# A nanobody against a Bacteroidota DUF4174 protein

The nanobody covers a helical stretch, a neighbouring strand and nearby loops on its target, a DUF4174 domain-containing protein from Bacteroidota. This surface mixes hydrophobic side chains with polar groups and accessible backbone.

Target sequence: MNYLKKILFALPLFGALLGSAQDLSKHKWENRLILLITDDENNSTFKSQIVEFRKDLTGLNERKLIIYQVMPGEYKTGLNGETKIKSSRLYKDYKKSDAGFEVVLLGLDGGVKLQQNELLSLEKLYATIDAMPMRRREIERK

Starting nanobody: QVQLVESGGGLVQPGRSLRLSCAASGYTVSKLDMAWYRQAPGKQRELVASITTDGNTNYADSVKGRFTISRDNGKNTVYLQMNSLKPEDTAVYYCNVYYLGYWGQGTQVTVSS

Backbone model:
């Protein structure tokens, strides 16, 4: 008998979230996440989004951001997309529109804080994060 | 554009030392969490060492006590000092911007008698 299986019997909705939560749970309360969800790596908005984030790696790092590139059957880590993991779970759990690209911001608590189909500027990203209570506490402690 | 260039790899005998360098352009390494990873043939890339902007370091168990990560802000460069090298340390070594997955091309380290 495996004690971990007892945890998975809690609630049907909770069980559905465990797949995505287990993929990302290691980041909870340590990092904010950006999911770059694209149907095609050649999507022009997706490519432009990568270019936008590369403009200021220091600002992303200061805000504890981790980047995931999410496709229908796999996801990759980082701005270079180096570590491939075959899974449709992140796409199914977070893609909400028919658009070919979406960007999702997850807060430290793992909750969705922003989701949109158009390019997310660094200005809007930073304004969104910097208004959060936990981010304001990080800034005050510095 | 942003570039990370690793250097300092080579062929060395077991028990010897190497120092790897990761020179950055387009970024200030003191303002980024930086890391060294390695990938041996047929294996997954693994974290070797990391250094935060505050100077805190972390190491894989397999290299603790033998490897040291450091940063020289005047040269905008991150180092990995590798002492007491073993054949098991043979791999391509990569530096990166730790949480963002921004990698260099890597440098080969081969430890063989």
């Amino acid at each position: 008998m495996n004690y971990l299986k007892k945890i998975l019997f809690a609630l049907p909705l909770f069980g559905a979230l465990l797949g995505s939560a287990q993929d990302l749970s290691k980041h909870k309360w340590e990092n904010r996440l950006i999911l770059l969800i694209t149907d095609d790596e050649n999507n022009s908005t997706f490519k432009s989004q990568i270019v936008e984030f590369r403009k200021d790696l220091t600002g992303l790092n200061e805000r504890k951001l981790i980047i995931y590139q999410v496709m229908p059957g796999e996801y990759k880590t980082g701005l270079n997309g180096e570590t491939k993991i075959k899974s449709s779970r992140l796409y199914k759990d977070y893609k909400k529109s028919d658009a070919g690209f979406e960007v999702v911001l997850l807060g430290l608590d793992g909750g969705v804080k922003l989701q949109q189909n158009e390019l997310l500027s660094l200005e809007k990203l930073y304004a969104t994060i910097d208004a959060m209570p936990m981010r304001r506490r990080e800034i005050e402690r510095k | 554009q942003v570039q990370l260039v690793e250097s300092g790899g080579g062929l060395v005998q077991p028990g010897r030392s190497l120092r790897l360098s990761c020179a950055a352009s387009g970024y200030t390494v003191s303002k980024l969490d930086m890391a060294w990873y390695r990938q041996a043939p047929g294996k997954q890339r693994e974290l070797v060492a990391s250094i935060t902007t505050d100077g805190n370091t972390n190491y894989a168990d397999s290299v603790k006590g033998r490897f040291t990560i450091s940063r020289d802000n005047g040269k905008n460069t991150v180092y990995l000092q590798m002492n007491s090298l073993k054949p098991e340390d043979t791999a391509v070594y990569y530096c990166n911007v730790y949480y963002l997955g921004y990698w260099g091309q890597g440098t080969q380290v081969t430890v063989s008698s």

All structures and binding outcomes here are computed predictions, not experimental measurements. Numbering is sequential along each chain, not by an antibody scheme. Each mutant is one swap in the running best, initially the starting nanobody.

## CDR3 and CDR1 at the strand and helix

The first mutant has phenylalanine in place of Tyr99, a CDR3 residue resting against target Asn31 and Ile66. With this swap, we see looser predicted binding. No reliable pose emerges, but only the hydroxyl is removed, which suggests that it matters.

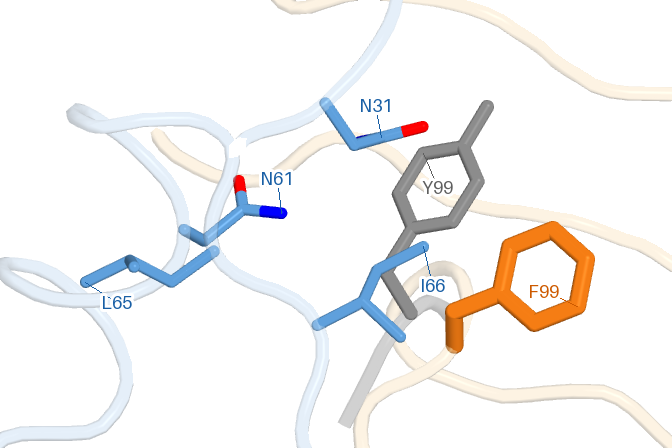
Phenylalanine (orange) in place of Tyr99 (gray), with target Asn31, Asn61, Leu65 and Ile66 in blue. In every panel, a dashed line is a polar contact in that particular model; only those that persist from model to model count as bonds in the text.

Next is glycine in place of Asp33, which lies against target Asn61 and hydrogen-bonds to it through the CDR1 backbone. In silico, affinity declines relative to the running best. The binding geometry is uncertain; glycine may give up packing and make the loop too flexible.

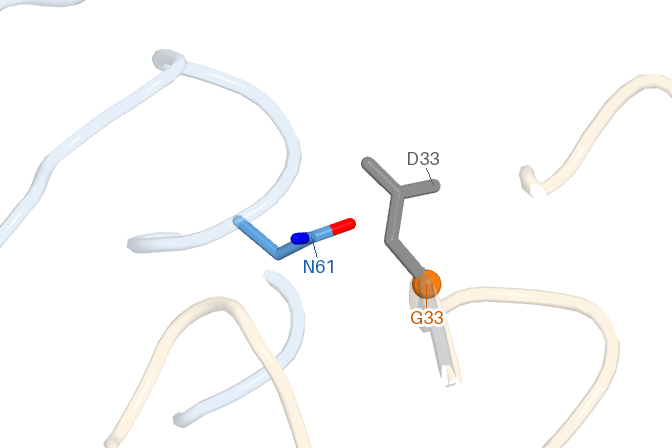
Glycine in place of Asp33, overlaid on the earlier pose beside target Asn61.

Leucine in place of Tyr99 changes the side chain that meets target Asn31 and Ile66. For this binder, the swap hinders predicted binding. The mutant cannot be placed with confidence, but hydrophobicity alone seems insufficient here.

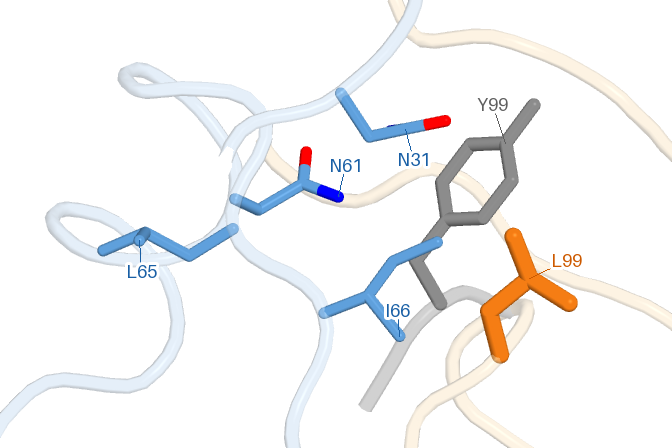
Leucine in place of Tyr99, overlaid on the earlier pose near target Asn31 and Ile66.

In CDR1, isoleucine goes in place of Leu32, which touches target Leu57 and Asn61. When it enters the running best, modelled binding declines. No dependable pose results; branching closer to the backbone may fit poorly against the helix.

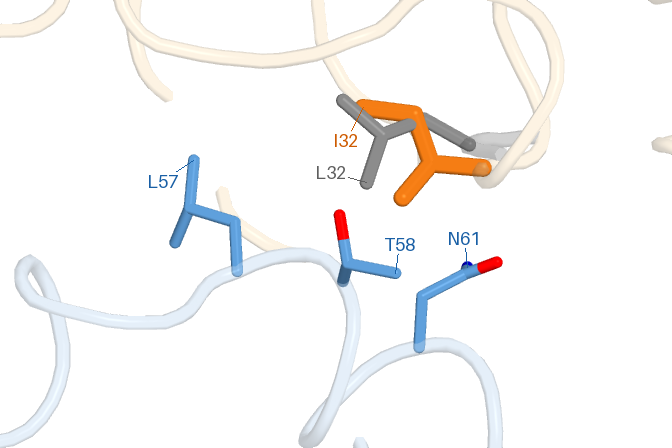
Isoleucine in place of Leu32, overlaid on the earlier pose near target Leu57, Thr58 and Asn61.

## Around target Leu57

Aspartate in place of Tyr102 exchanges a CDR3 ring lying on target Leu57 for a short acid. This is likely a wash. In a shifted pose, Asp102 hydrogen-bonds to the backbone of target Leu79 and Asn80, while binder Leu100 loses its backbone bond to Leu79. Gains and losses may cancel, and Tyr102 stays.

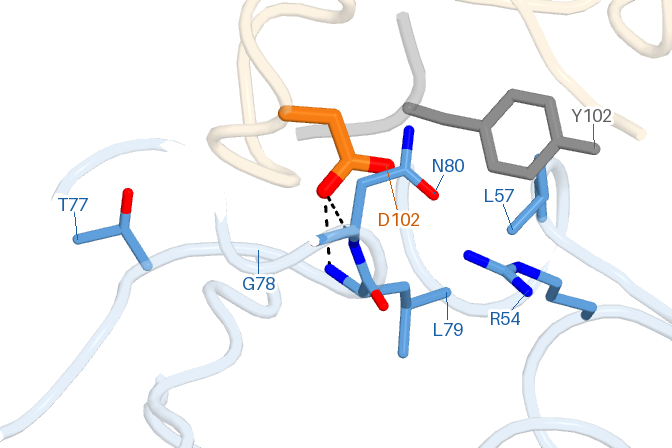
Aspartate in place of Tyr102, with target Leu57, Leu79 and Asn80.

Aspartate in place of Tyr27 alters a CDR1 residue that also leans on target Leu57. Here we see steady predicted binding. The pose moves: Asp27 hydrogen-bonds to target Thr58, and binder Tyr99 reaches target His27 and Thr77. Binder Leu32 and Leu100 both leave Leu57, perhaps offsetting those gains. The swap is not kept.

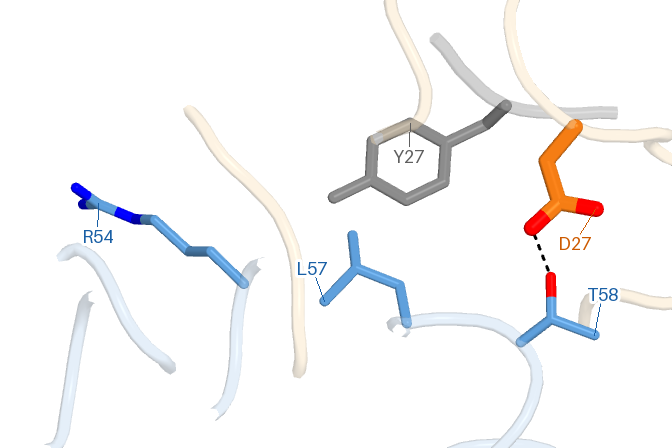
Aspartate in place of Tyr27, with target Arg54, Leu57 and Thr58.

Proline goes in place of Thr28, a CDR1 residue with no consistent target contact. Computed affinity improves, and this mutant becomes the running best. The pose shifts, yet Pro28 makes no lasting contact either. Proline restricts backbone rotation, so it may hold the loop in a useful shape.

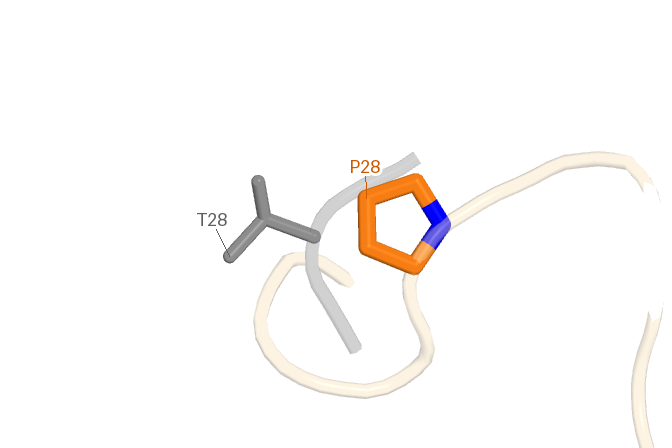
Proline in place of Thr28, with no target residue close enough to draw.

Tryptophan in place of Leu32 enlarges a side chain that now rests on target Leu57 alone. The swap greatly hinders predicted binding. No trustworthy pose appears, plausibly because the double ring is too bulky for the space.

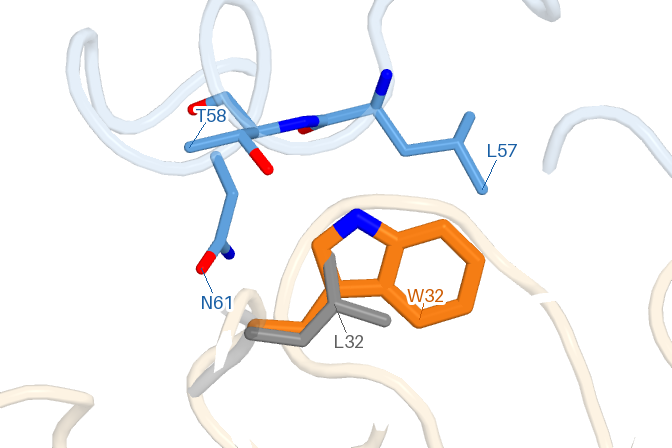
Tryptophan in place of Leu32, overlaid on the earlier pose near target Leu57, Thr58 and Asn61.

## CDR3 and neighbouring CDR1

Arginine goes in place of Gly101, a CDR3 residue that only grazes target Gly78 and Glu82. When it is introduced, modelled binding declines sharply. The pose is unresolved. Despite the nearby acid, there may be no room for arginine, or the loop may need glycine's backbone freedom.

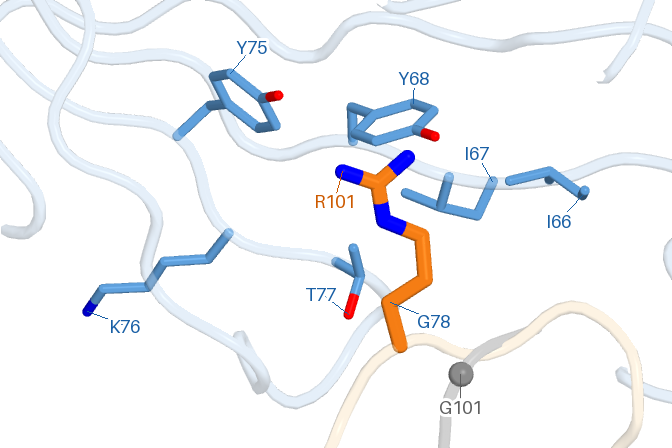
Arginine in place of Gly101, overlaid on the earlier pose near target Ile66, Tyr68, Thr77 and Gly78.

Next comes lysine in place of Tyr98, whose CDR3 backbone hydrogen-bonds to target Asn61. This is likely a large improvement, and Lys98 joins Pro28 in the running best. Lysine only brushes Asn61, and binder Lys31 loses its backbone bond to target Thr58. The contacts do not explain the gain.

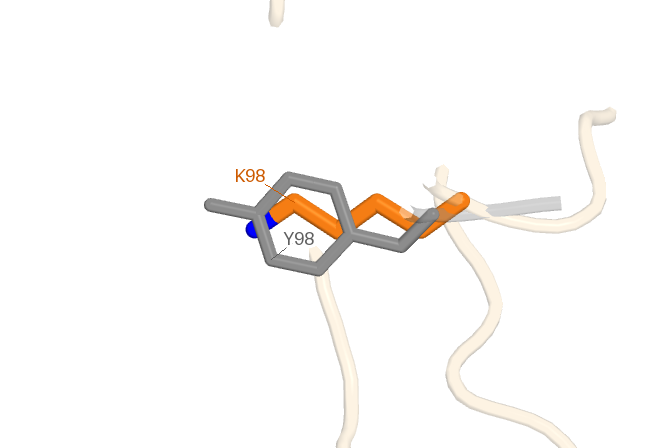
Lysine in place of Tyr98, with no target residue close enough to draw.

Serine in place of Leu32 puts a small polar group where leucine meets target Leu57. We see much looser predicted binding, with no settled pose. Taken with isoleucine and tryptophan, this suggests that the position needs leucine's shape as well as its hydrophobicity.

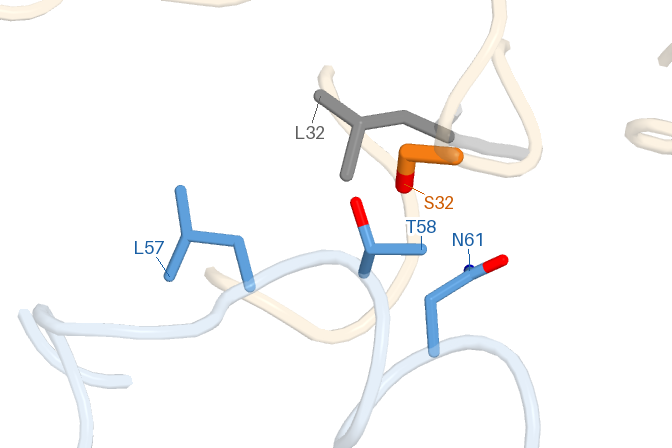
Serine in place of Leu32, overlaid on the earlier pose near target Leu57, Thr58 and Asn61.

Histidine in place of Tyr99 changes the ring lying against target Asn31 and Ile66. In silico, affinity falls below the running best. His99 keeps the Ile66 contact but loses Asn31. Since phenylalanine and leucine also fall short, tyrosine's combination of reach and polar tip probably suits this partly polar patch.

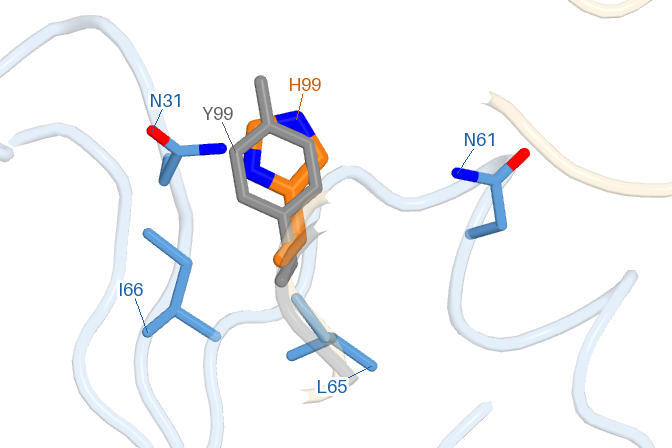
Histidine in place of Tyr99, with target Asn31, Asn61, Leu65 and Ile66.

Tyrosine goes in place of Leu100, which nestles against target Leu57 and Leu60 and shares a backbone-to-backbone hydrogen bond with target Leu79. This CDR3 swap strongly hinders predicted binding. New contacts cannot be assigned reliably; a long, polar-tipped ring probably fits this hydrophobic spot badly.

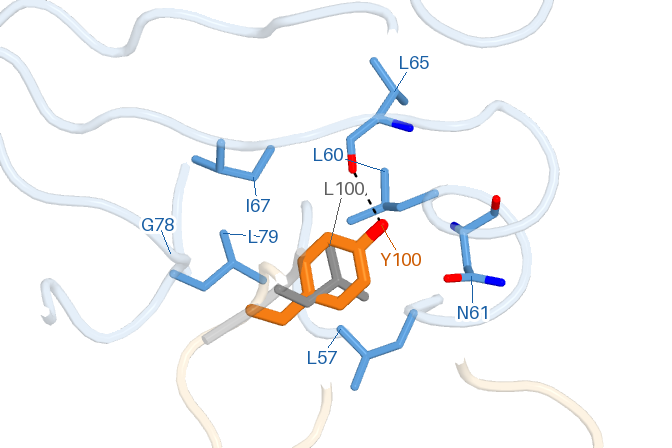
Tyrosine in place of Leu100, with target Leu57, Leu60, Asn61 and Leu79.

## The helix face and target Leu79

Tyrosine in place of Asp33 revisits the CDR1 residue that touches target Asn61 and bonds to it through the backbone. Modelled binding improves, and Tyr33 is carried into the running best. Both Asn61 contacts persist. Binder Lys31 and Lys98 regain backbone bonds to target Thr58 and Asn61, respectively, and binder Tyr99 adds contact with target Lys64. Unlike glycine, the large ring may help seat both loops.

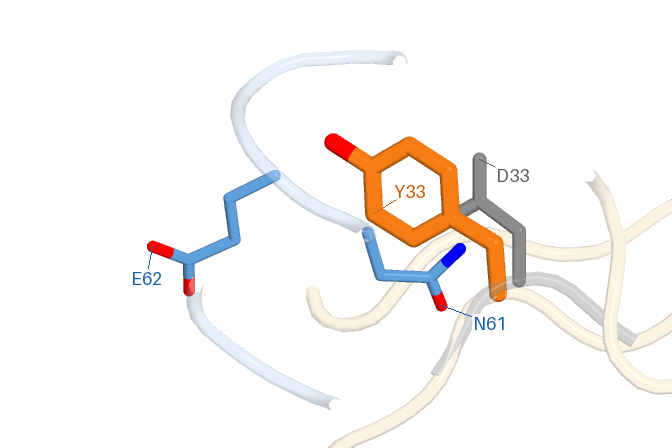
Tyrosine in place of Asp33, with target Asn61 and Glu62.

Phenylalanine goes in place of Tyr27. By now this tyrosine lies on target Leu57 and hydrogen-bonds to Thr58 and to the backbone of both residues. The swap is likely a major setback. Phe27 keeps the packing but none of those bonds; binder Leu32 gains contact with target Asn61, while binder Gln1 leaves target Arg54. A polar group seems important, consistent with the tolerated aspartate, which also bonds to Thr58.

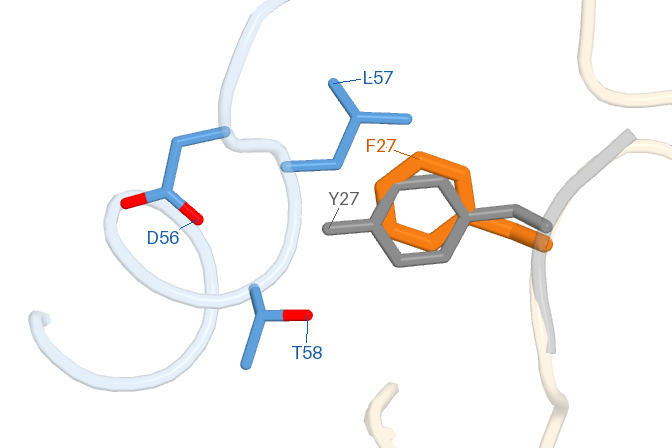
Phenylalanine in place of Tyr27, with target Asp56, Leu57 and Thr58.

Proline goes in place of Leu100, which now contacts target Leu57, Leu60 and Asn61 and retains its backbone bond to Leu79. We see far looser predicted binding. The pose shifts, with Pro100 bonding backbone to backbone with target Ile67 and touching Ile67 and Leu79. Binder Val2 and Tyr99 gain contacts, but binder Tyr27 loses its bond to target Leu57, and binder Lys31 lets go of target Thr58. Proline lacks an amide hydrogen and leucine's reach, which may unseat the binder from the helix.

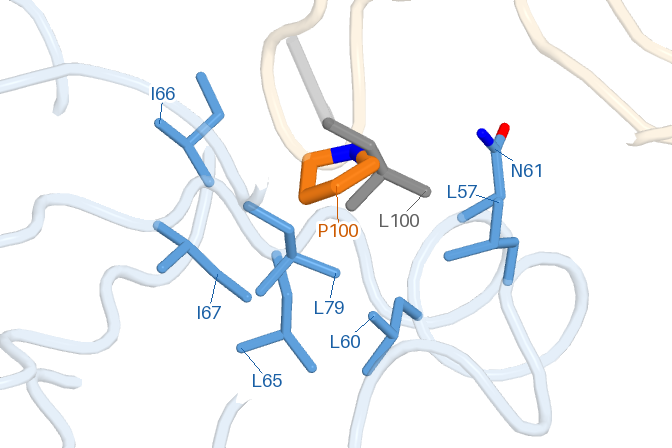
Proline in place of Leu100, with target Leu57, Leu60, Ile67 and Leu79.

## The whole interface

The overall best has proline in place of Thr28, tyrosine in place of Asp33 and lysine in place of Tyr98. Its predicted binding is far better than the starting nanobody's, and its interface is modelled with confidence.

Final nanobody: QVQLVESGGGLVQPGRSLRLSCAASGYPVSKLYMAWYRQAPGKQRELVASITTDGNTNYADSVKGRFTISRDNGKNTVYLQMNSLKPEDTAVYYCNVKYLGYWGQGTQVTVSS

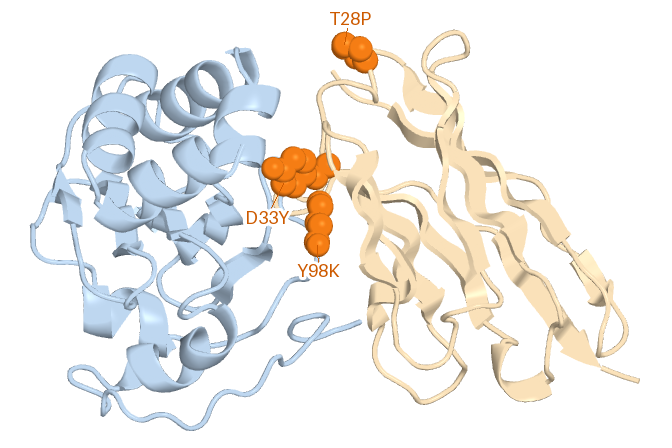
The final complex, with the target pale blue, the binder pale orange and side chains that differ from the start as orange spheres.

The predictions favor a binder that grips the target helix at Leu57, Thr58 and Asn61 while bonding to the backbone of target Leu79. They prefer leucine at binder positions 32 and 100 for packing around target Leu57, a hydrogen-bonding side chain such as tyrosine at 27, and tyrosine at 99 against target Asn31, Lys64 and Ile66. Tyrosine is the best residue tried at binder position 33, beside target Asn61. Binder Pro28 and Lys98 are also favored, though direct contacts do not show why.

Aspartate is tolerated at binder positions 27 and 102 in the starting design, without predicted gain. The predictions argue against removing the hydroxyl of Tyr27 or Tyr99, reshaping either leucine, trimming position 33 to glycine, or putting arginine in place of Gly101.